# Side-chain changes in a minibinder against a GCN5-related N-acetyltransferase

A tryptophan on a strand of the target, a GCN5-related N-acetyltransferase, presented its broad ring to the first helix of a 66-residue minibinder. Every structure and outcome described here was computed, and none was measured.

Target sequence: MEKRIEIRRATENDIAPIAAIGRQTFEETFSDTNTEEDMRKYISENFTEEKIAKEISGSESIFLIALHDGTAAAYMKLNTGSAQTEKQGDALEIQRLYVAASKKGMGIGRRMIASAEEIARVRGLCRIWLGVWEHNEPALAFYKKCGFRVFSSHDFVLGTDRQTDMLMEKNI

Starting binder sequence: MLMNAEFARAVAKFKKEMKALKAERDEALKGASEEEKKEIKKEYSKRFMALLKEGIKEAGMDEFFN

Here is the predicted structure of the unmutated complex.
């Protein structure tokens, strides 16, 4: 029972499972609209593993996979140095964390955060940081429970629209 | 689903803009001749596709699409 969740660095053998999580996440979120037939066709014909395979095989980012009973349940992309999406110095960025909908409520997300913290410690990094959209209340609550706190925010002006991302950090 | 800021924002934006664009198309079709409807549908189909591709990119999902 306690061996039901495994978290490790992703390898080439994990490309297909990670791509499947990406496809499922896309379909569950973008399919809430009445999808036009040509859009559905574009999605089915253009989905690929090739680009994510290059990211996983590259050296700029760290990919973690979570397995539940041998089935891929989540993945996480971590960045350091110049790979970070913002200049945050000697820190570890959590750029992506996706947990399959069917695997929510099992503590997988918290376990993946703990793995990222260990990576930061091993690398001598003193902070982990991430961005969360201000209206993503579930994510804000989750990261607060994991010990993150807001330290900054970014306002974007896109035409007449203002968008705010909250920046959250945890000291290691 | 726990995700970065760009994903949640992109999904919300896509849903809002797609709904607005479909309403715009439906309004443009009112009173149009059959020939005009054909061109209107063709033009809006291009705009729907552009919104989808932009949404994929803004969501950070480019890594899964050609």
């Amino acid at each position: 029972m306690e061996k039901r969740i495994e978290i490790r660095r992703a390898t080439e053998n994990d490309i297909a499972p990670i791509a499947a999580i990406g496809r499922q996440t896309f379909e569950e979120t973008f399919s809430d609209t009445n999808t036009e037939e040509d859009m559905r066709k574009y999605i089915s014909e253009n989905f690929t593993e090739e680009k994510i395979a290059k990211e996983i095989s590259g050296s700029e980012s760290i990919f973690l996979i979570a397995l539940h009973d041998g089935t891929a349940a989540a993945y996480m992309k971590l960045n350091t140095g110049s790979a970070q999406t913002e200049k945050q110095g000697d820190a570890l960025e959590i750029q992506r964390l996706y947990v399959a909908a069917s695997k929510k409520g099992m503590g997988i997300g918290r376990r993946m955060i703990a793995s990222a913290e260990e990576i930061a410690r091993v690398r001598g990094l003193c902070r982990i940081w991430l961005g969360v959209w201000e209206h993503n209340e579930p994510a804000l609550a989750f990261y607060k429970k994991c010990g993150f706190r807001v330290f900054s925010s970014h306002d974007f002006v896109l035409g007449t629209d203002r968008q705010t991302d909250m920046l959250m950090e945890k000291n290691i | 689903m726990l995700m970065n800021a760009e994903f949640a924002r992109a999904v919300a934006k896509f849903k809002k803009e797609m709904k607005a664009l479909k309403a715009e198309r439906d309004e443009a079709l009112k009173g149009a001749s059959e020939e005009e409807k054909k061109e209107i549908k063709k033009e809006y189909s291009k705009r729907f596709m552009a919104l989808l591709k932009e949404g994929i990119k803004e969501a950070g999902m480019d890594e899964f699409f050609n």

That tryptophan was Trp133. Nearby, the binder's N-terminal loop ran along the target's strands, while its two helices and C-terminal loop covered a largely helical surface. Each design was made from, and compared with, the best so far, called the parent.

## 1. L2F and F65Y

With L2F and F65Y, one in each terminal loop, the design ranked worse and was dropped. Residue 2 left target Leu97 and Phe142 for Thr25, Thr29 and Tyr98. Tyr65 kept the phenylalanine's packing and added a hydrogen bond to the target's Ile43 backbone, so an extra polar contact did not guarantee a gain.

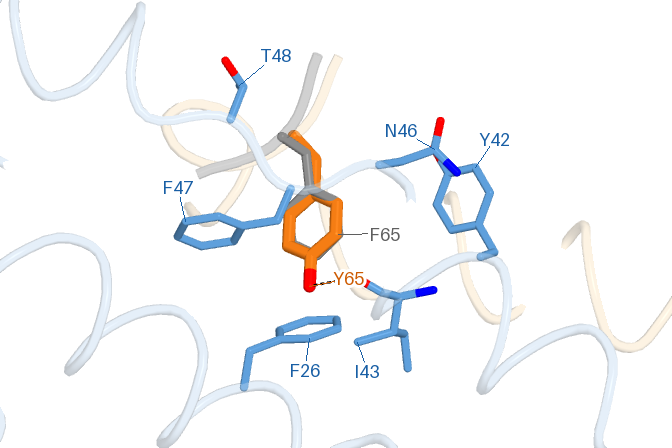
F65Y beside target Phe26, Ile43 and Phe47, with the old side chain gray, the new one orange and target residues blue. Only one of the repeated predictions is pictured each time, with dashes for its possible hydrogen bonds; the text follows the consensus of the predictions, so the two can differ.

## 2. M3L and A12D

M3L in the N-terminal loop and A12D in helix 1 were predicted to be tolerated, without displacing the parent. Leu3 gave up methionine's backbone hydrogen bond to target Leu97 but settled into a hydrophobic pocket of Leu97, Ala139, Phe142 and Tyr143. Asp12 lay against target Trp133, as alanine had.

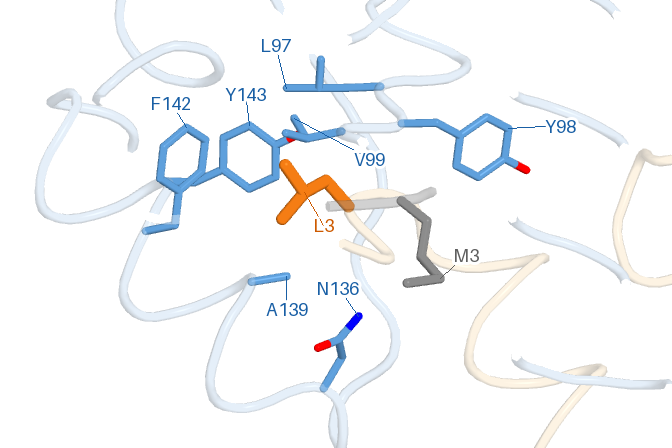
M3L with target Leu97, Ala139, Phe142 and Tyr143.

## 3. V11I and F65M

The modelled interaction got weaker with V11I in helix 1 and F65M near the C-terminus, and the parent stayed. Ile11 retained valine's contacts with target Thr29 and Phe30. Met65 reached target Tyr42 but lost Ile43 and Phe47, suggesting that a flexible chain filled this space less well than a ring.

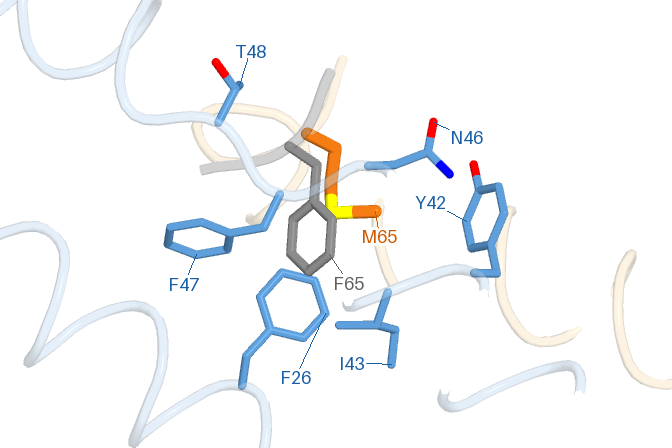
F65M with target Phe26, Tyr42, Ile43 and Phe47.

## 4. N4G and D62N

The loop changes N4G and D62N left the ranking essentially level and were not kept. Gly4 lost asparagine's hydrogen bond to the target's Gln95 backbone, while residue 62 only grazed target Lys51 in either form. Neither original side chain appeared essential.

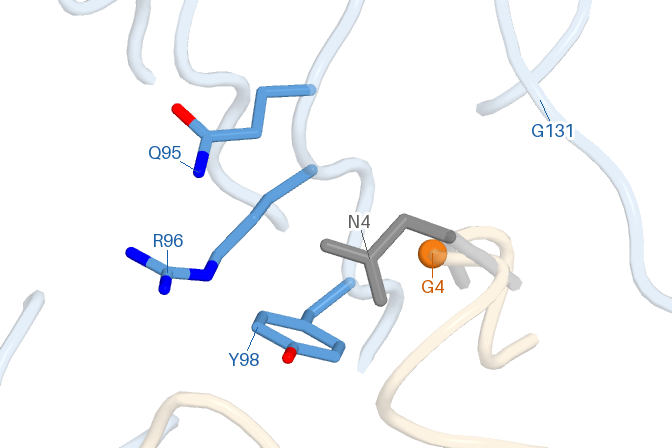
N4G near target Gln95 and Gly131.

## 5. V11D and M49R

V11D in helix 1 with M49R in helix 2 was computed to be unfavorable and was discarded. Asp11 still touched target Thr29 but no longer Phe30. Met49 had rested on target Asp38, Met39 and Tyr42, whereas arginine found no stable partner despite the nearby acid. Both charges probably cost nonpolar packing.

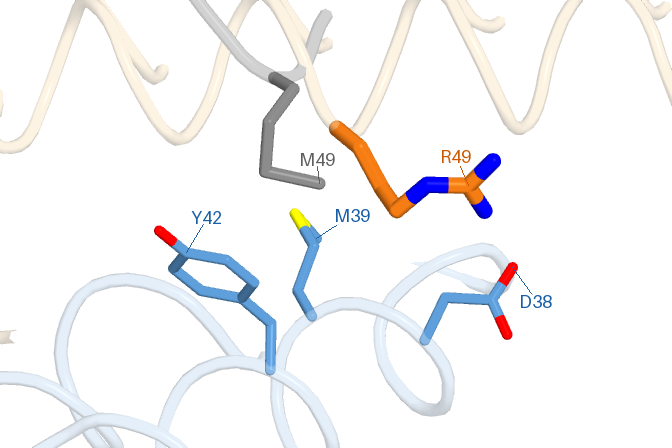
M49R near target Asp38, Met39 and Tyr42.

## 6. A12T and N66D

Combining A12T in helix 1 with the C-terminal N66D was predicted to be neutral, so the parent remained. Thr12 stayed against target Trp133. Asp66 came near the like charge of target Glu50 but preserved the backbone hydrogen bond to Asn46, which needs no particular side chain.

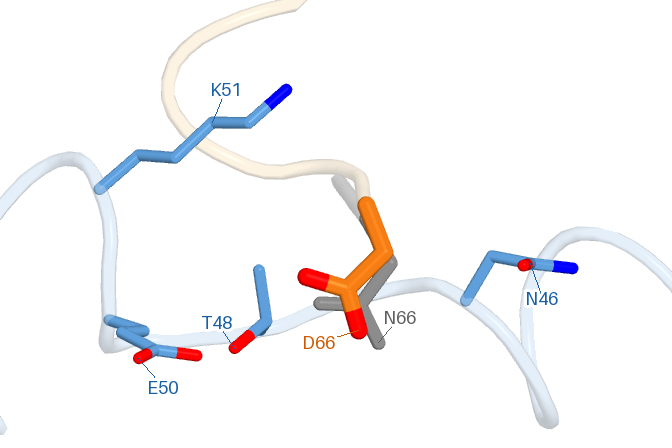
N66D with target Asn46, Thr48 and Glu50.

## 7. A5W and F64V

The design carrying A5W in helix 1 and F64V in the C-terminal loop ranked worse and was set aside. Trp5 reached target His154 and Leu167 but lost alanine's contact with Trp133 and its backbone hydrogen bond to Gly131. Val64 held target Phe47 and Ile52 but not Ala19, Gly22 or Tyr75. Crowding at one site or underfilling at the other could explain the decline.

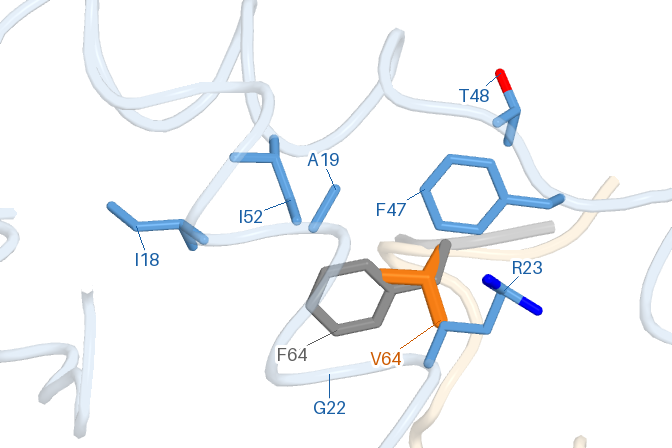
F64V with target Ala19, Gly22, Phe47 and Ile52.

## 8. M1Y and M3F

M1Y and M3F, both at the N-terminus, were computed to be tolerated but were not adopted. Where Met1 had brushed target Lys104, tyrosine lay against it and formed a backbone hydrogen bond with Val99. Phe3 entered the target pocket that leucine had occupied. The added contacts brought no evident benefit.

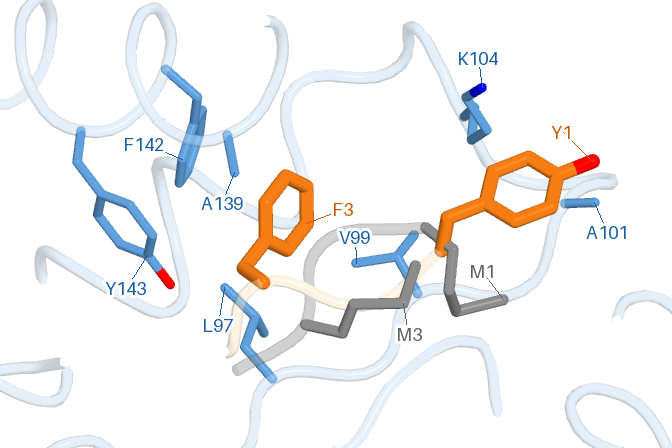
M1Y and M3F with target Leu97, Val99, Lys104 and Phe142.

## 9. M3W and A59G

The modelled interaction was little altered by M3W in the N-terminal loop and A59G in helix 2, and the parent stood. Trp3 lost the backbone bond to target Leu97 and lay on Thr29 and Tyr98, outside the pocket and perhaps too large for it. Gly59 gave up alanine's contact with target Phe30.

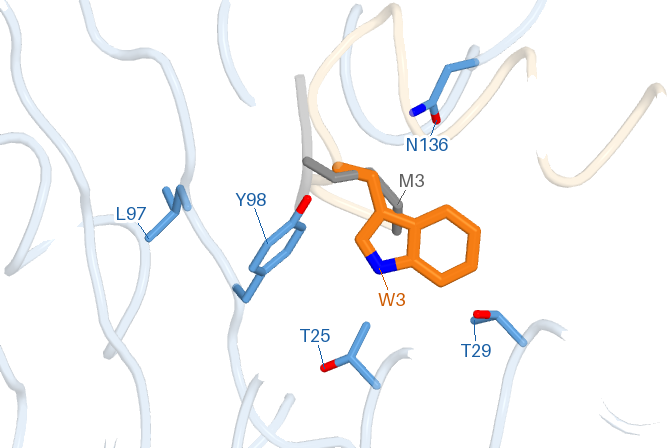
M3W with target Thr29, Leu97 and Tyr98.

## 10. M1W and N66A

Changing the two end residues, through M1W and N66A, gave a similar ranking and no new parent. Trp1 rested on target Lys104 more fully than methionine had. Ala66 lost contact with target Thr48 but kept the backbone bond to Asn46. Both ends seemed permissive.

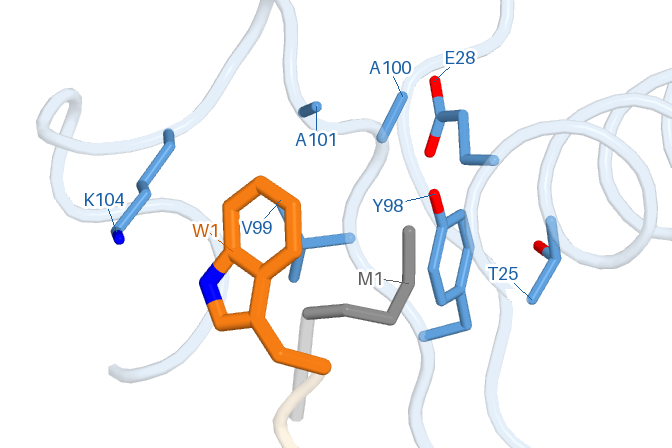
M1W near target Val99 and Lys104.

## 11. G55I and E63I

G55I in helix 2 and E63I in the C-terminal loop were together predicted to be advantageous, and this design became the parent. Ile55 packed against target Phe30, which glycine had scarcely reached. Glu63 had made a salt bridge with target Arg96 and hydrogen bonds to Tyr75 and the Ile52 backbone, but sat close to the negative Glu55. Ile63 exchanged these for packing on target Lys51, Ile52 and Glu55. Better nonpolar coverage, relief of repulsion, or both may have outweighed the lost bonds.

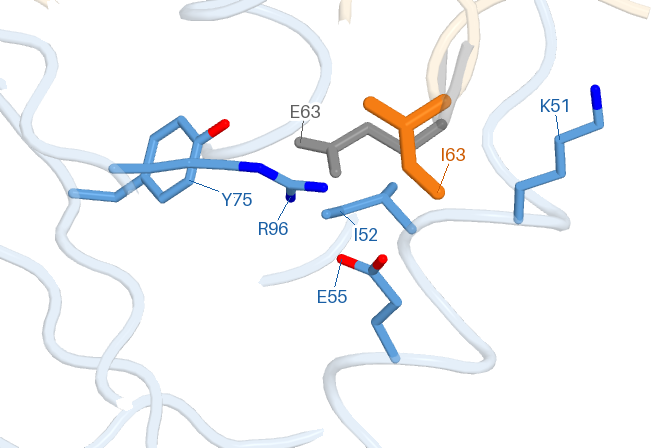
E63I with target Lys51, Ile52, Glu55, Tyr75 and Arg96.

## 12. F14Y and F48M

The modelled interaction got stronger with F14Y in helix 1 and F48M in helix 2, and both were carried forward. Tyr14 preserved the ring's packing on target Phe30 and added a hydrogen bond to that residue's backbone. Met48 touched target Asn34 and Thr35, as phenylalanine had in the parent. The hydroxyl was a plausible source of the gain, although it was not tested alone.

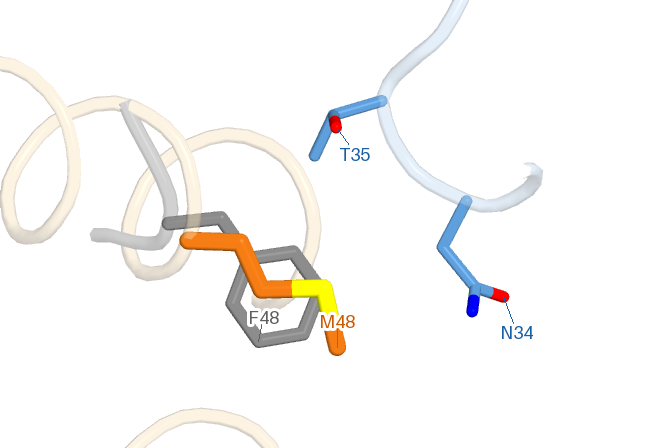
F48M beside target Asn34 and Thr35.

## 13. M18Y and M61V

M18Y in helix 1 with M61V in the C-terminal loop was predicted to be severely damaging and was not retained. Residue 18 moved from target Asp32 to Thr33, and the shorter Val61 lost methionine's hold on target Phe26. The binder shifted as a whole and its Tyr14 lost the bond to target Phe30, possibly because either change disturbed the seating of the helices.

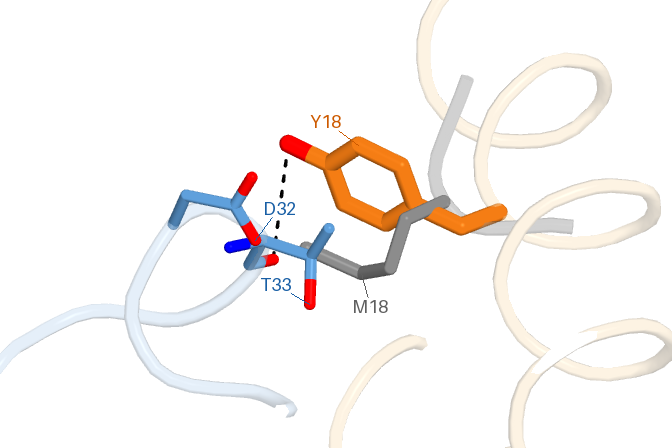
M18Y near target Asp32 and Thr33.

## 14. M3Q and N4D

With M3Q and N4D in the N-terminal loop, the design ranked far worse, leaving the parent in place. Met3 had by then occupied the pocket of target Leu97, Phe142 and Tyr143. Gln3 lost Phe142 while bonding to the backbone of Leu97 and Gly131. Asp4 traded asparagine's bond to target Gln95 for one to Tyr98. Burying a polar amide, or adding a charge beside it, may have cost more than the new bonds returned.

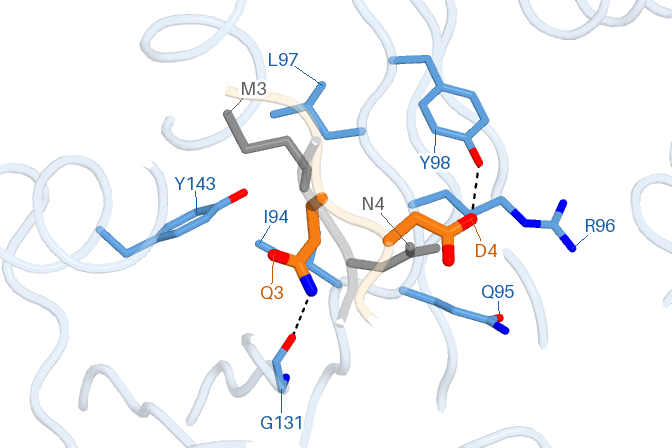
M3Q and N4D with target Gln95, Leu97, Tyr98, Gly131 and Tyr143.

## 15. F7Q and V11I

The helix 1 changes F7Q and V11I were computed to be strongly unfavorable and were abandoned. Phe7 had spanned target Thr25, Thr29, Phe30 and Tyr98, whereas glutamine kept only Tyr98, with a hydrogen bond. Ile11 lost target Phe30. Removing the ring seemed the likelier cause, but V11I had also been present in design 3 and could not be cleared.

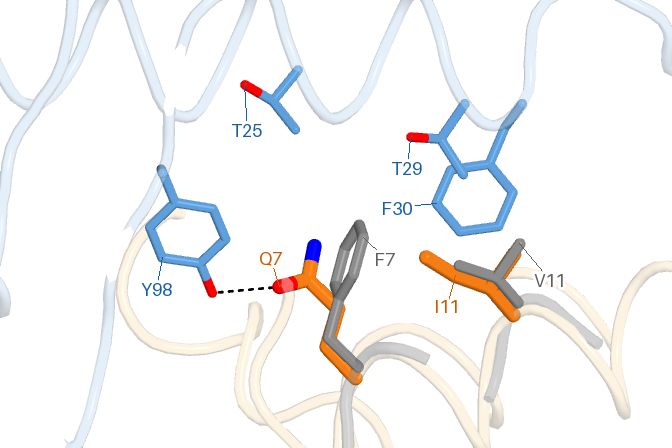
F7Q and V11I with target Thr25, Thr29, Phe30 and Tyr98.

## 16. Y14F and I63E

Y14F and I63E, which restored two starting residues, made the modelled interaction much weaker, and the parent was kept. Phe14 could not hydrogen-bond to the target's Phe30 backbone. Glu63 regained target Arg96 and Tyr75 but lost packing on Lys51 and Ile52 and again faced Glu55. At least one of the binder's Tyr14 and Ile63 therefore appeared important.

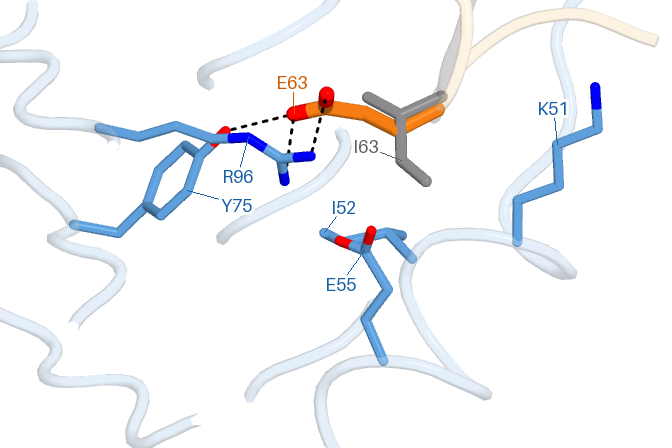
I63E with target Lys51, Ile52, Glu55, Tyr75 and Arg96.

## What the predictions favor

Design 12 was the best overall. Carrying F14Y, F48M, G55I and E63I, it ranked far better than the start, with a confidently predicted interface.

Final binder sequence: MLMNAEFARAVAKYKKEMKALKAERDEALKGASEEEKKEIKKEYSKRMMALLKEIIKEAGMDIFFN

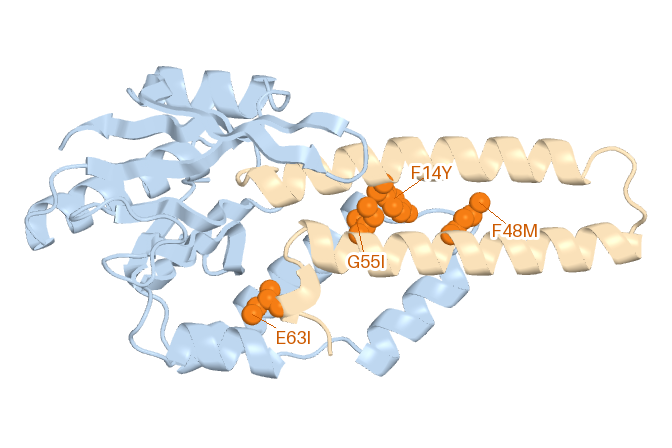
The final complex, with the target pale blue, the binder pale orange and side chains differing from the start as orange spheres.

The predictions favored nonpolar coverage of target Phe30 by the binder's Phe7, Val11, Tyr14 and Ile55, with the tyrosine also bonding to the backbone. In the C-terminal loop, they favored Met61 against target Phe26, isoleucine at 63 beside target Glu55, and phenylalanines at 64 and 65 around target Phe47. Binder methionines suited position 49, on target Met39 and Tyr42, and position 18, by target Asp32. Alanine suited position 5, next to target Trp133. Binder position 3 accepted several hydrophobic side chains, and positions 1, 12 and 66 were permissive.

The models argued against polar or charged residues at binder positions 3, 7, 11 and 49, an acid at 63, bulk at 5 or 18, and smaller side chains at 61, 64 and 65. Because all changes came in pairs, these single-position preferences remained inferences. Overall, the predictions favored hydrogen bonds that accompanied hydrophobic packing over those that replaced it.